# Reading a nanobody interface through its side chains

The target is a thioredoxin-dependent peroxiredoxin from Planctomycetota.

Target sequence: MASLQVGDLVPDLSGTDQSGRTVRLSDFRGQCVVLFFYPKNNTPVCTQEACRFRDLHEEFVEENTVVIGVSGDSEASHQQFADKQRLPYVLISDSAGTWRGAFGVPRMLALFPGRVTYVVDPEGRIRHITNSAMNAQRHVDEAREAVRAIRGQAGG

Starting nanobody, numbered sequentially along the chain: QVQLQESGGGLVQAGGSLRLSCAASGRITFITRMGWYRQAPGKERELVATILYSGRTKYADSVRGRFTIARDNAKNTVYLQMNSLNPEDTAVYYCNARNVYNYYRDSADYWGQGTQVTVSS

A model of the two together, with the target as the first chain:
Amino acid sequence: MASLQVGDLVPDLSGTDQSGRTVRLSDFRGQCVVLFFYPKNNTPVCTQEACRFRDLHEEFVEENTVVIGVSGDSEASHQQFADKQRLPYVLISDSAGTWRGAFGVPRMLALFPGRVTYVVDPEGRIRHITNSAMNAQRHVDEAREAVRAIRGQAGG
Amino acid sequence: QVQLQESGGGLVQAGGSLRLSCAASGRITFITRMGWYRQAPGKERELVATILYSGRTKYADSVRGRFTIARDNAKNTVYLQMNSLNPEDTAVYYCNARNVYNYYRDSADYWGQGTQVTVSS
């Protein structure tokens, strides 16, 4: 499948968060969205990434930005992960791979689910992509910079 | 529900110092922001300082350089070191905390009961 690129309109996907609520990407038009795909709950790099997004969460909120994590783990696993790590943002259960498929998320070494973060502007277009298997901090730092750049352009 | 317990207020001479603290307790999920506000008689409540979980701070112009805000994330406690106090700093000081209850931006702000700071000339 072709990967989505910077400038592409994100598909209007819906999925279920860790509490069983339905989440639609189109509900966030008017806000930036940081959508980070990660391989698996409760692993070291994934936990570092999720916790850094948590630690900086209010900075994203102040920039009118929603943070959404996506992995193939179950809703129950996401609930446990969010409770354990005190995650204040949405985790989508992509057990069928529908979200990864629609984005064309690159695989790691052609074998494993990739670690890729998409920054989406208020019109629903991708403005930045971070693809890094092992550098959790880079995903969060690049997302923060991209959101700030989008808000600076929109504000004038 | 979150409860905020303030301490450290009192009477001090101009040029003096006070250190306020405020501990959050109760059903805490994740406190993203803590801060101090103040209200002098006949005036609206105004921001003094805030601090995010990340350590990022913001200060009112009137206190910049004299007041320092800090937080201990493990204890859910915020501090305000107030130096070079002057009579215009006299007010009731309120602790504020924002707790995020669920991951879809559902949050609430909580307020302490306030602690009086009085600066005599």

All structures here are computer models, and all binding outcomes are predictions rather than measurements.

## Round 1

Problem: Is binding predicted to be tighter or looser after Leu52→Thr in the nanobody's CDR2?

Solution: Tighter, so this becomes the baseline. Threonine keeps leucine's contact with the target's Glu58 and adds a hydrogen bond to Glu59, suggesting that a hydroxyl suits this acidic helix. The binder's Arg56 also gains a salt bridge to Glu59 and leaves the target's like-charged Arg148, though its Arg98 loses one to Glu58.

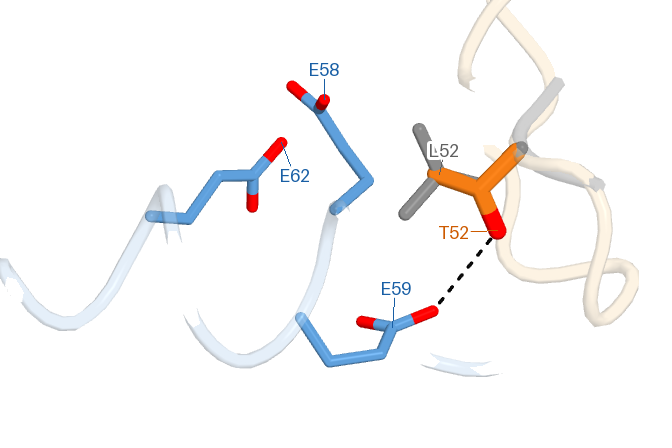
Leu52→Thr near the target's Glu58, Glu59 and Glu62, with the old side chain gray, the new one orange and target residues blue. Each close-up shows one of several predicted models, with close polar atoms joined by dashes; only those that persist from model to model count as bonds in the text.

## Round 2

Problem: Does Val100→Gln in CDR3 compromise predicted binding relative to the baseline?

Solution: Yes, so valine stays. It rests against Pro88 in a target loop. A longer, polar side chain may suit that nonpolar ring poorly, but the variant's position is too uncertain for its contacts to tell us.

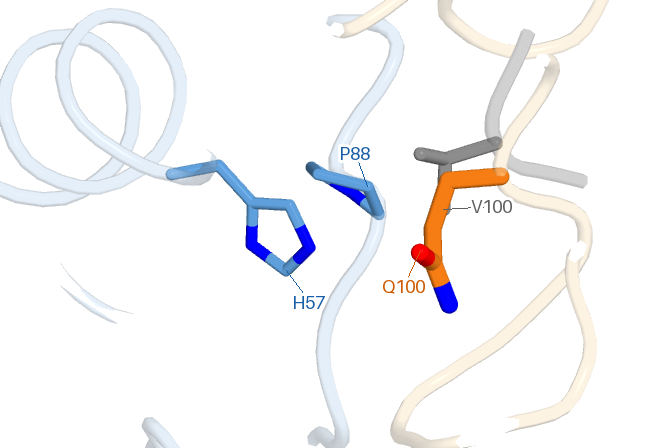
Val100→Gln with the target's His57 and Pro88.

## Round 3

Problem: Is the Tyr53→Phe variant, in CDR2, predicted to bind more strongly?

Solution: No, it appears to bind more weakly, and tyrosine stays. Both rings lie against the target's Asp55. The hydroxyl may be useful in these charged surroundings, but the contacts offer no clear explanation.

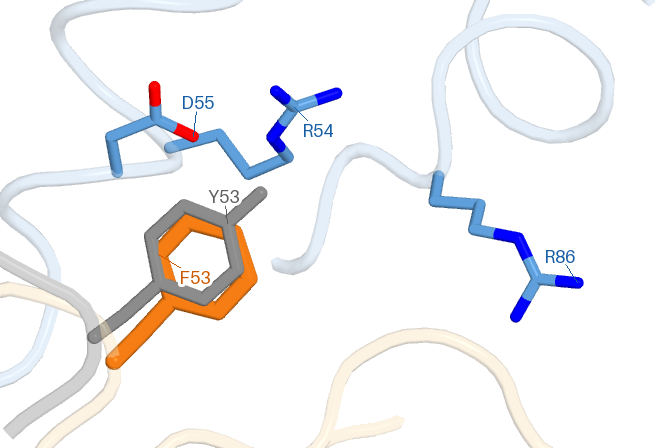
Tyr53→Phe with the target's Arg54, Asp55 and Arg86.

## Round 4

Problem: Should we expect tighter or looser binding after Tyr103→Ala in CDR3?

Solution: Neither, really, and the baseline stands. Tyrosine leans on the target's Tyr89, while alanine only grazes Pro88, Tyr89 and Val90. The ring apparently contributes little in this design.

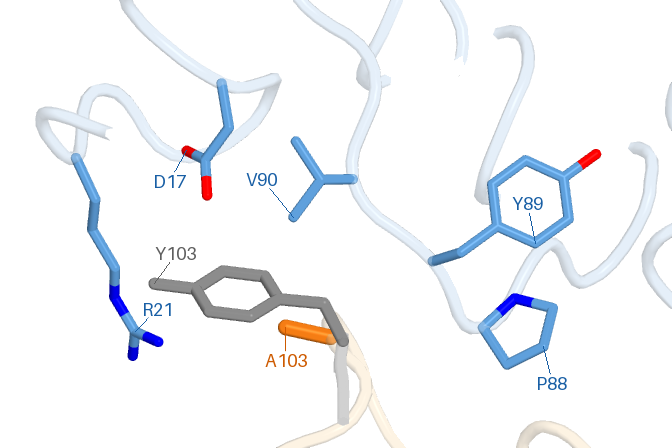
Tyr103→Ala with the target's Pro88, Tyr89 and Val90.

## Round 5

Problem: Does Thr29→Phe in CDR1 weaken modeled binding?

Solution: No, it is a large improvement and joins the baseline. Threonine hardly reaches the target's Arg86, whereas phenylalanine settles against Arg86, Leu87 and Pro88. The broad ring probably buries nonpolar surface that threonine leaves exposed, including the hydrocarbon stretch of the arginine.

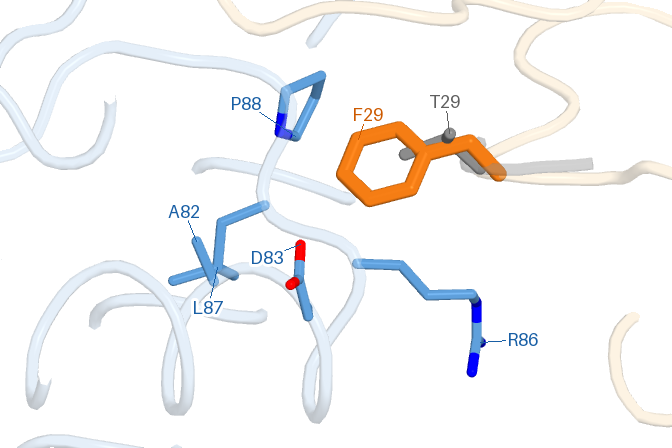
Thr29→Phe beside the target's Arg86, Leu87 and Pro88.

## Round 6

Problem: Is a variant with Phe29→Ser and Phe30→Gly in CDR1 predicted to bind more strongly?

Solution: No, it appears to bind far more weakly, and both rings stay. In the baseline, Phe29 covers the target's Arg86, Leu87 and Pro88, and Phe30 meets Arg54 and Arg86. The variant cannot be placed reliably. Losing so much packing surface is a plausible cause, though we cannot divide it between the substitutions.

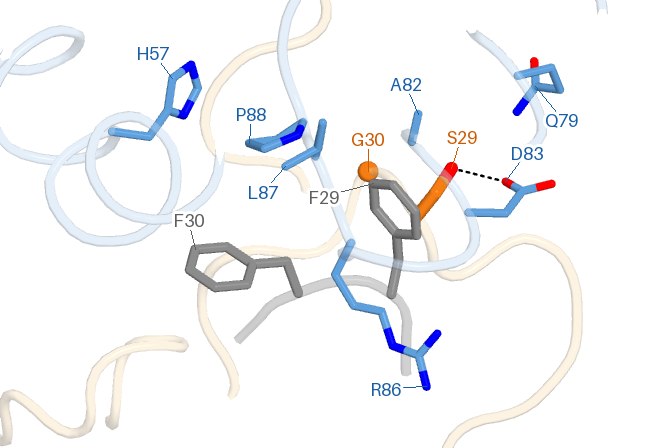
Phe29→Ser and Phe30→Gly with the target's His57, Arg86, Leu87 and Pro88.

## Round 7

Problem: Is computed binding tighter or looser after Thr52→Gly in CDR2 and Arg105→Leu in CDR3?

Solution: Looser, so neither is kept. Glycine makes no stable contact, giving up threonine's packing against the target's Glu58 and its hydrogen bond to Glu59. Position 105 trades the target's His57 for Arg21. Either change could be responsible.

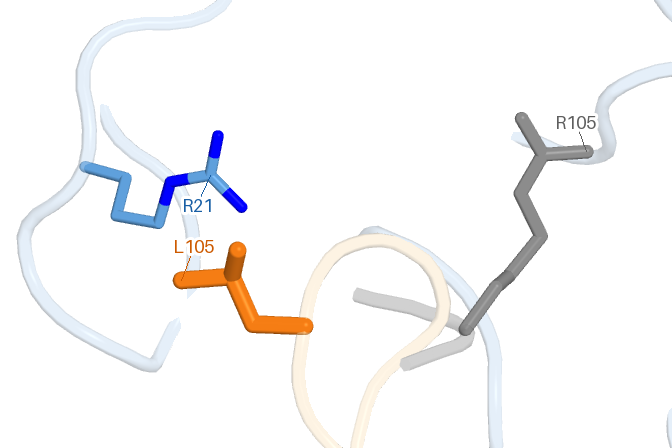
Arg105→Leu near the target's Arg21, with the old binder overlaid on the new pose.

## Round 8

Problem: Do Thr32→Ser in CDR1 and Tyr101→Phe in CDR3 compromise predicted binding?

Solution: No, they improve it greatly, and both enter the baseline. Serine keeps threonine's contact with the target's His57 and hydrogen bond to Glu58, and now nestles against Glu58 too. The binder's Phe30 gains contact with His57, its Arg33 with Glu58, and its Tyr53 hydrogen-bonds to the target's Arg86.

Dropping a methyl group may let CDR1 sit closer. Neither residue at 101 touches the target consistently, but an indirect effect is possible, so the credit belongs to the pair.

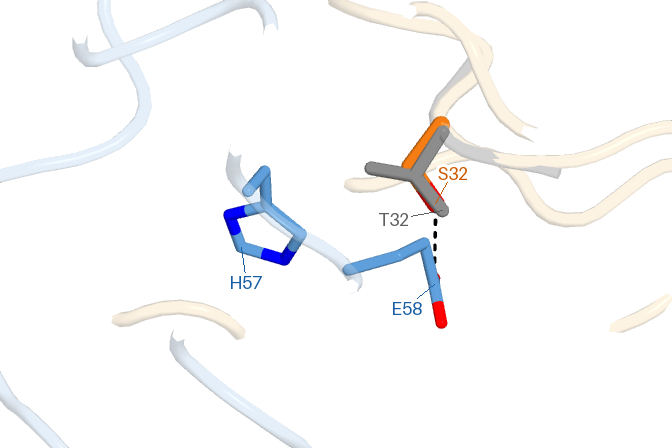
Thr32→Ser beside the target's His57 and Glu58.

## Round 9

Problem: Is the Phe30→Leu variant, in CDR1, expected to bind more strongly?

Solution: No, it appears weaker, so phenylalanine stays. Leucine still meets the target's Arg54 and Pro88 but misses His57, as does the binder's Ser32. New contacts from the binder's Ser54 to the target's Asp55 and Leu56 evidently do not compensate. Spanning this site seems to take a flat ring.

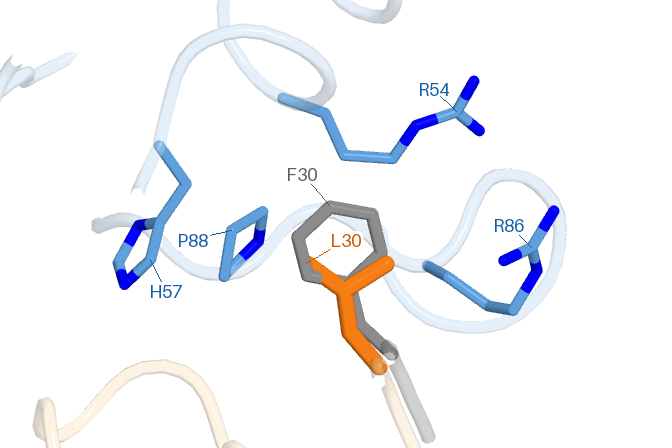
Phe30→Leu among the target's Arg54, His57, Arg86 and Pro88.

## Round 10

Problem: Is modeled binding tighter or looser after Phe29→Gly in CDR1 and Tyr104→His in CDR3?

Solution: Much looser, and both are dropped. Glycine merely brushes the target's Arg86, where the ring covered Arg86, Leu87 and Pro88. Tyr104 hydrogen-bonds to the target's Asp17 and lies against Asp17, Arg21 and Val90, while histidine only skims Pro88. Both losses could matter, and this round cannot separate them.

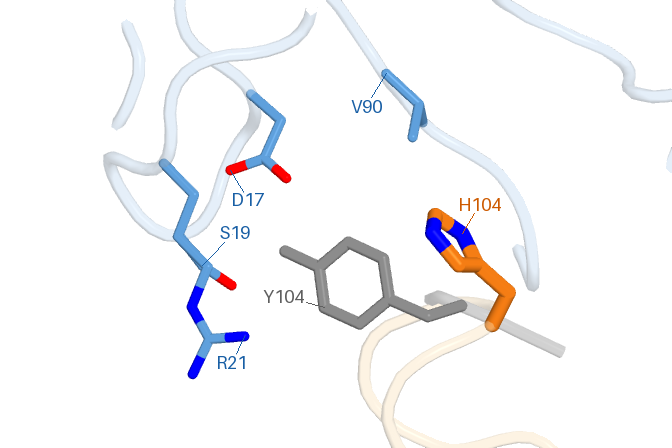
Tyr104→His with the target's Asp17, Ser19, Arg21 and Val90.

## Round 11

Problem: Do Arg56→Tyr in CDR2 and Tyr103→Ser in CDR3 compromise predicted binding?

Solution: Yes, severely, so the baseline stands. Neutral tyrosine cannot replace arginine's salt bridges to the target's Glu59 and Glu62, although the binder's Lys58 picks up Glu62. Tyr103, which in this baseline touches the target's Gln18 and Ala82 and hydrogen-bonds to Asp83 and Tyr89, gives way to a serine with a backbone hydrogen bond to Pro88.

The tolerance of alanine at 103 points toward the lost charge as the cause, but that result came from an earlier baseline.

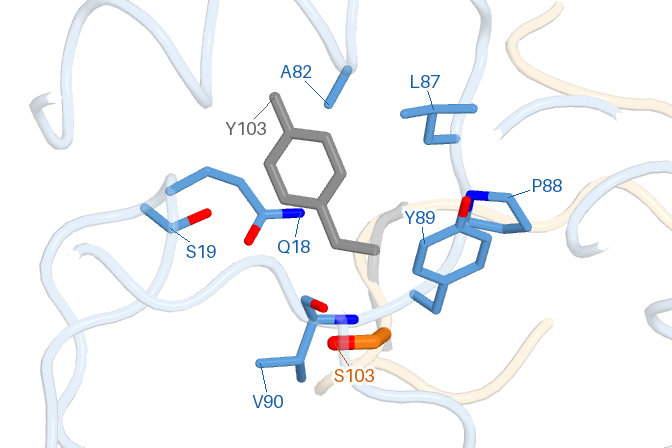
Tyr103→Ser with the target's Gln18, Ala82, Pro88 and Tyr89.

## Round 12

Problem: Is a variant with Phe30→Ile in CDR1 and Thr52→Leu in CDR2 predicted to bind more strongly?

Solution: No, it appears far weaker, and neither is kept. Isoleucine touches the target's Arg54 but loses His57 and Pro88. Leucine contacts the target's Glu58 and Glu59 without threonine's hydrogen bond. Both changes echo earlier rounds, so each probably contributes.

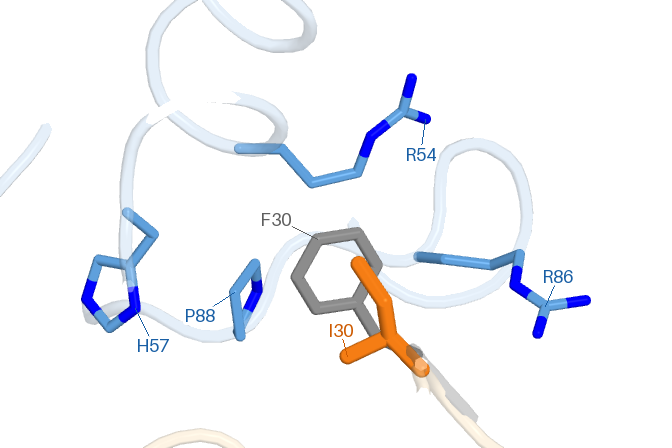
Phe30→Ile among the target's Arg54, His57, Arg86 and Pro88.

## Round 13

Problem: Should we expect tighter or looser binding after Arg105→Leu alone?

Solution: Looser, so arginine stays. In this baseline it lies along the target's His57 and Val61 and hydrogen-bonds to the backbone of Thr65. Leucine, shorter and without a side-chain donor, only grazes the target's Arg21. The site seems to reward reach and a polar tip.

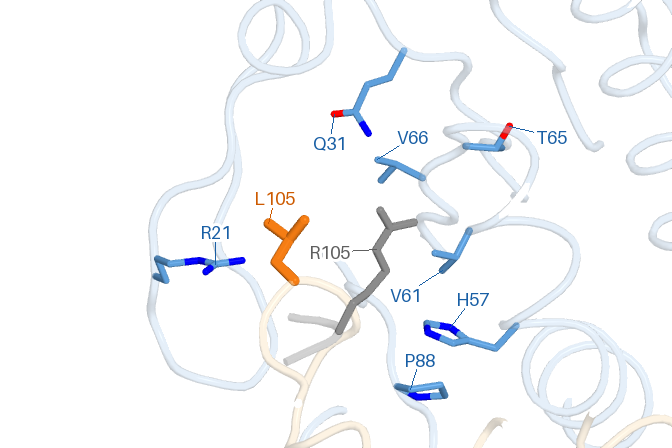
Arg105→Leu with the target's Arg21, His57, Val61 and Thr65.

## Round 14

Problem: Does Tyr104→Asn in CDR3 compromise computed binding?

Solution: Yes, and tyrosine stays. Asparagine leaves the target's Asp17, Arg21 and Val90, hydrogen-bonding instead to His57 and, backbone to backbone, to Pro88. The binder's Phe29 also loses Pro88. Like histidine, asparagine is probably too short to stand in for a ring with a hydroxyl at its far end.

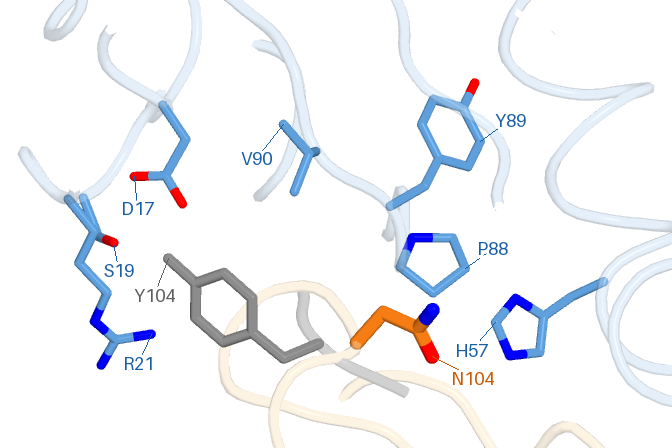
Tyr104→Asn with the target's Asp17, Arg21, His57, Pro88 and Val90.

## Round 15

Problem: Is the Arg33→Lys variant, in CDR1, predicted to bind more strongly?

Solution: No, it appears comparable, and the baseline keeps arginine. Lysine still touches the target's Glu58 but forms no salt bridge. That bond may be dispensable because the charge is preserved and the binder's Arg98 also pairs with Glu58 in this baseline.

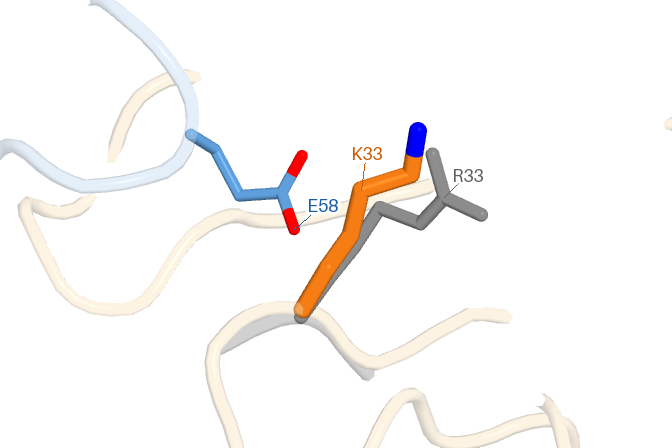
Arg33→Lys beside the target's Glu58.

## What this target wants

The best design carries Leu52→Thr, Thr29→Phe, Thr32→Ser and Tyr101→Phe. It is predicted to bind far better than the starting nanobody, with a confidently modeled interface.

Final sequence: QVQLQESGGGLVQAGGSLRLSCAASGRIFFISRMGWYRQAPGKERELVATITYSGRTKYADSVRGRFTIARDNAKNTVYLQMNSLNPEDTAVYYCNARNVFNYYRDSADYWGQGTQVTVSS

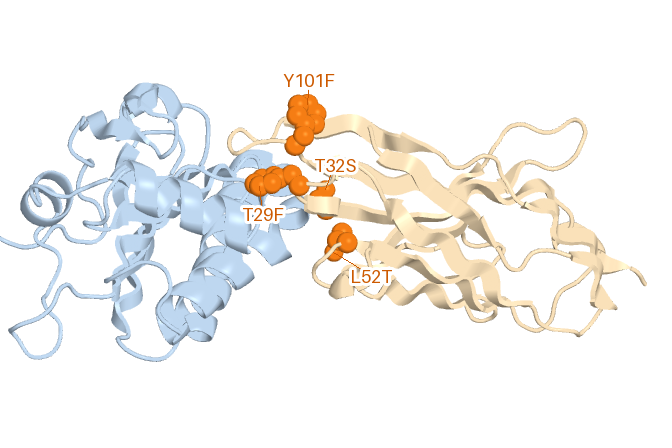
The final complex, with the target pale blue, the binder pale orange and side chains that differ from the start as orange spheres.

The predictions favor phenylalanine at binder positions 29 and 30, the first covering the target's Arg86, Leu87 and Pro88, the second spanning Arg54, His57 and Pro88. Smaller residues fare worse at both.

Against the target's acidic Glu58, Glu59 and Glu62, they favor hydroxyls and positive charge from the binder: Ser32 (tested only alongside Phe101), Thr52, Arg56 and either arginine or lysine at 33. Tyr53 does better with its hydroxyl.

In CDR3, they favor valine over glutamine at 100, tyrosine at 104 to reach the target's Asp17, and arginine at 105 to reach the backbone of its Thr65. Position 103 tolerates alanine, at least in an early design.

The changes to avoid, on these predictions, are shrinking the rings at binder positions 29, 30 and 104, and removing the hydroxyls or charges at 52, 53, 56 and 105, with the evidence at 56 resting on a paired substitution.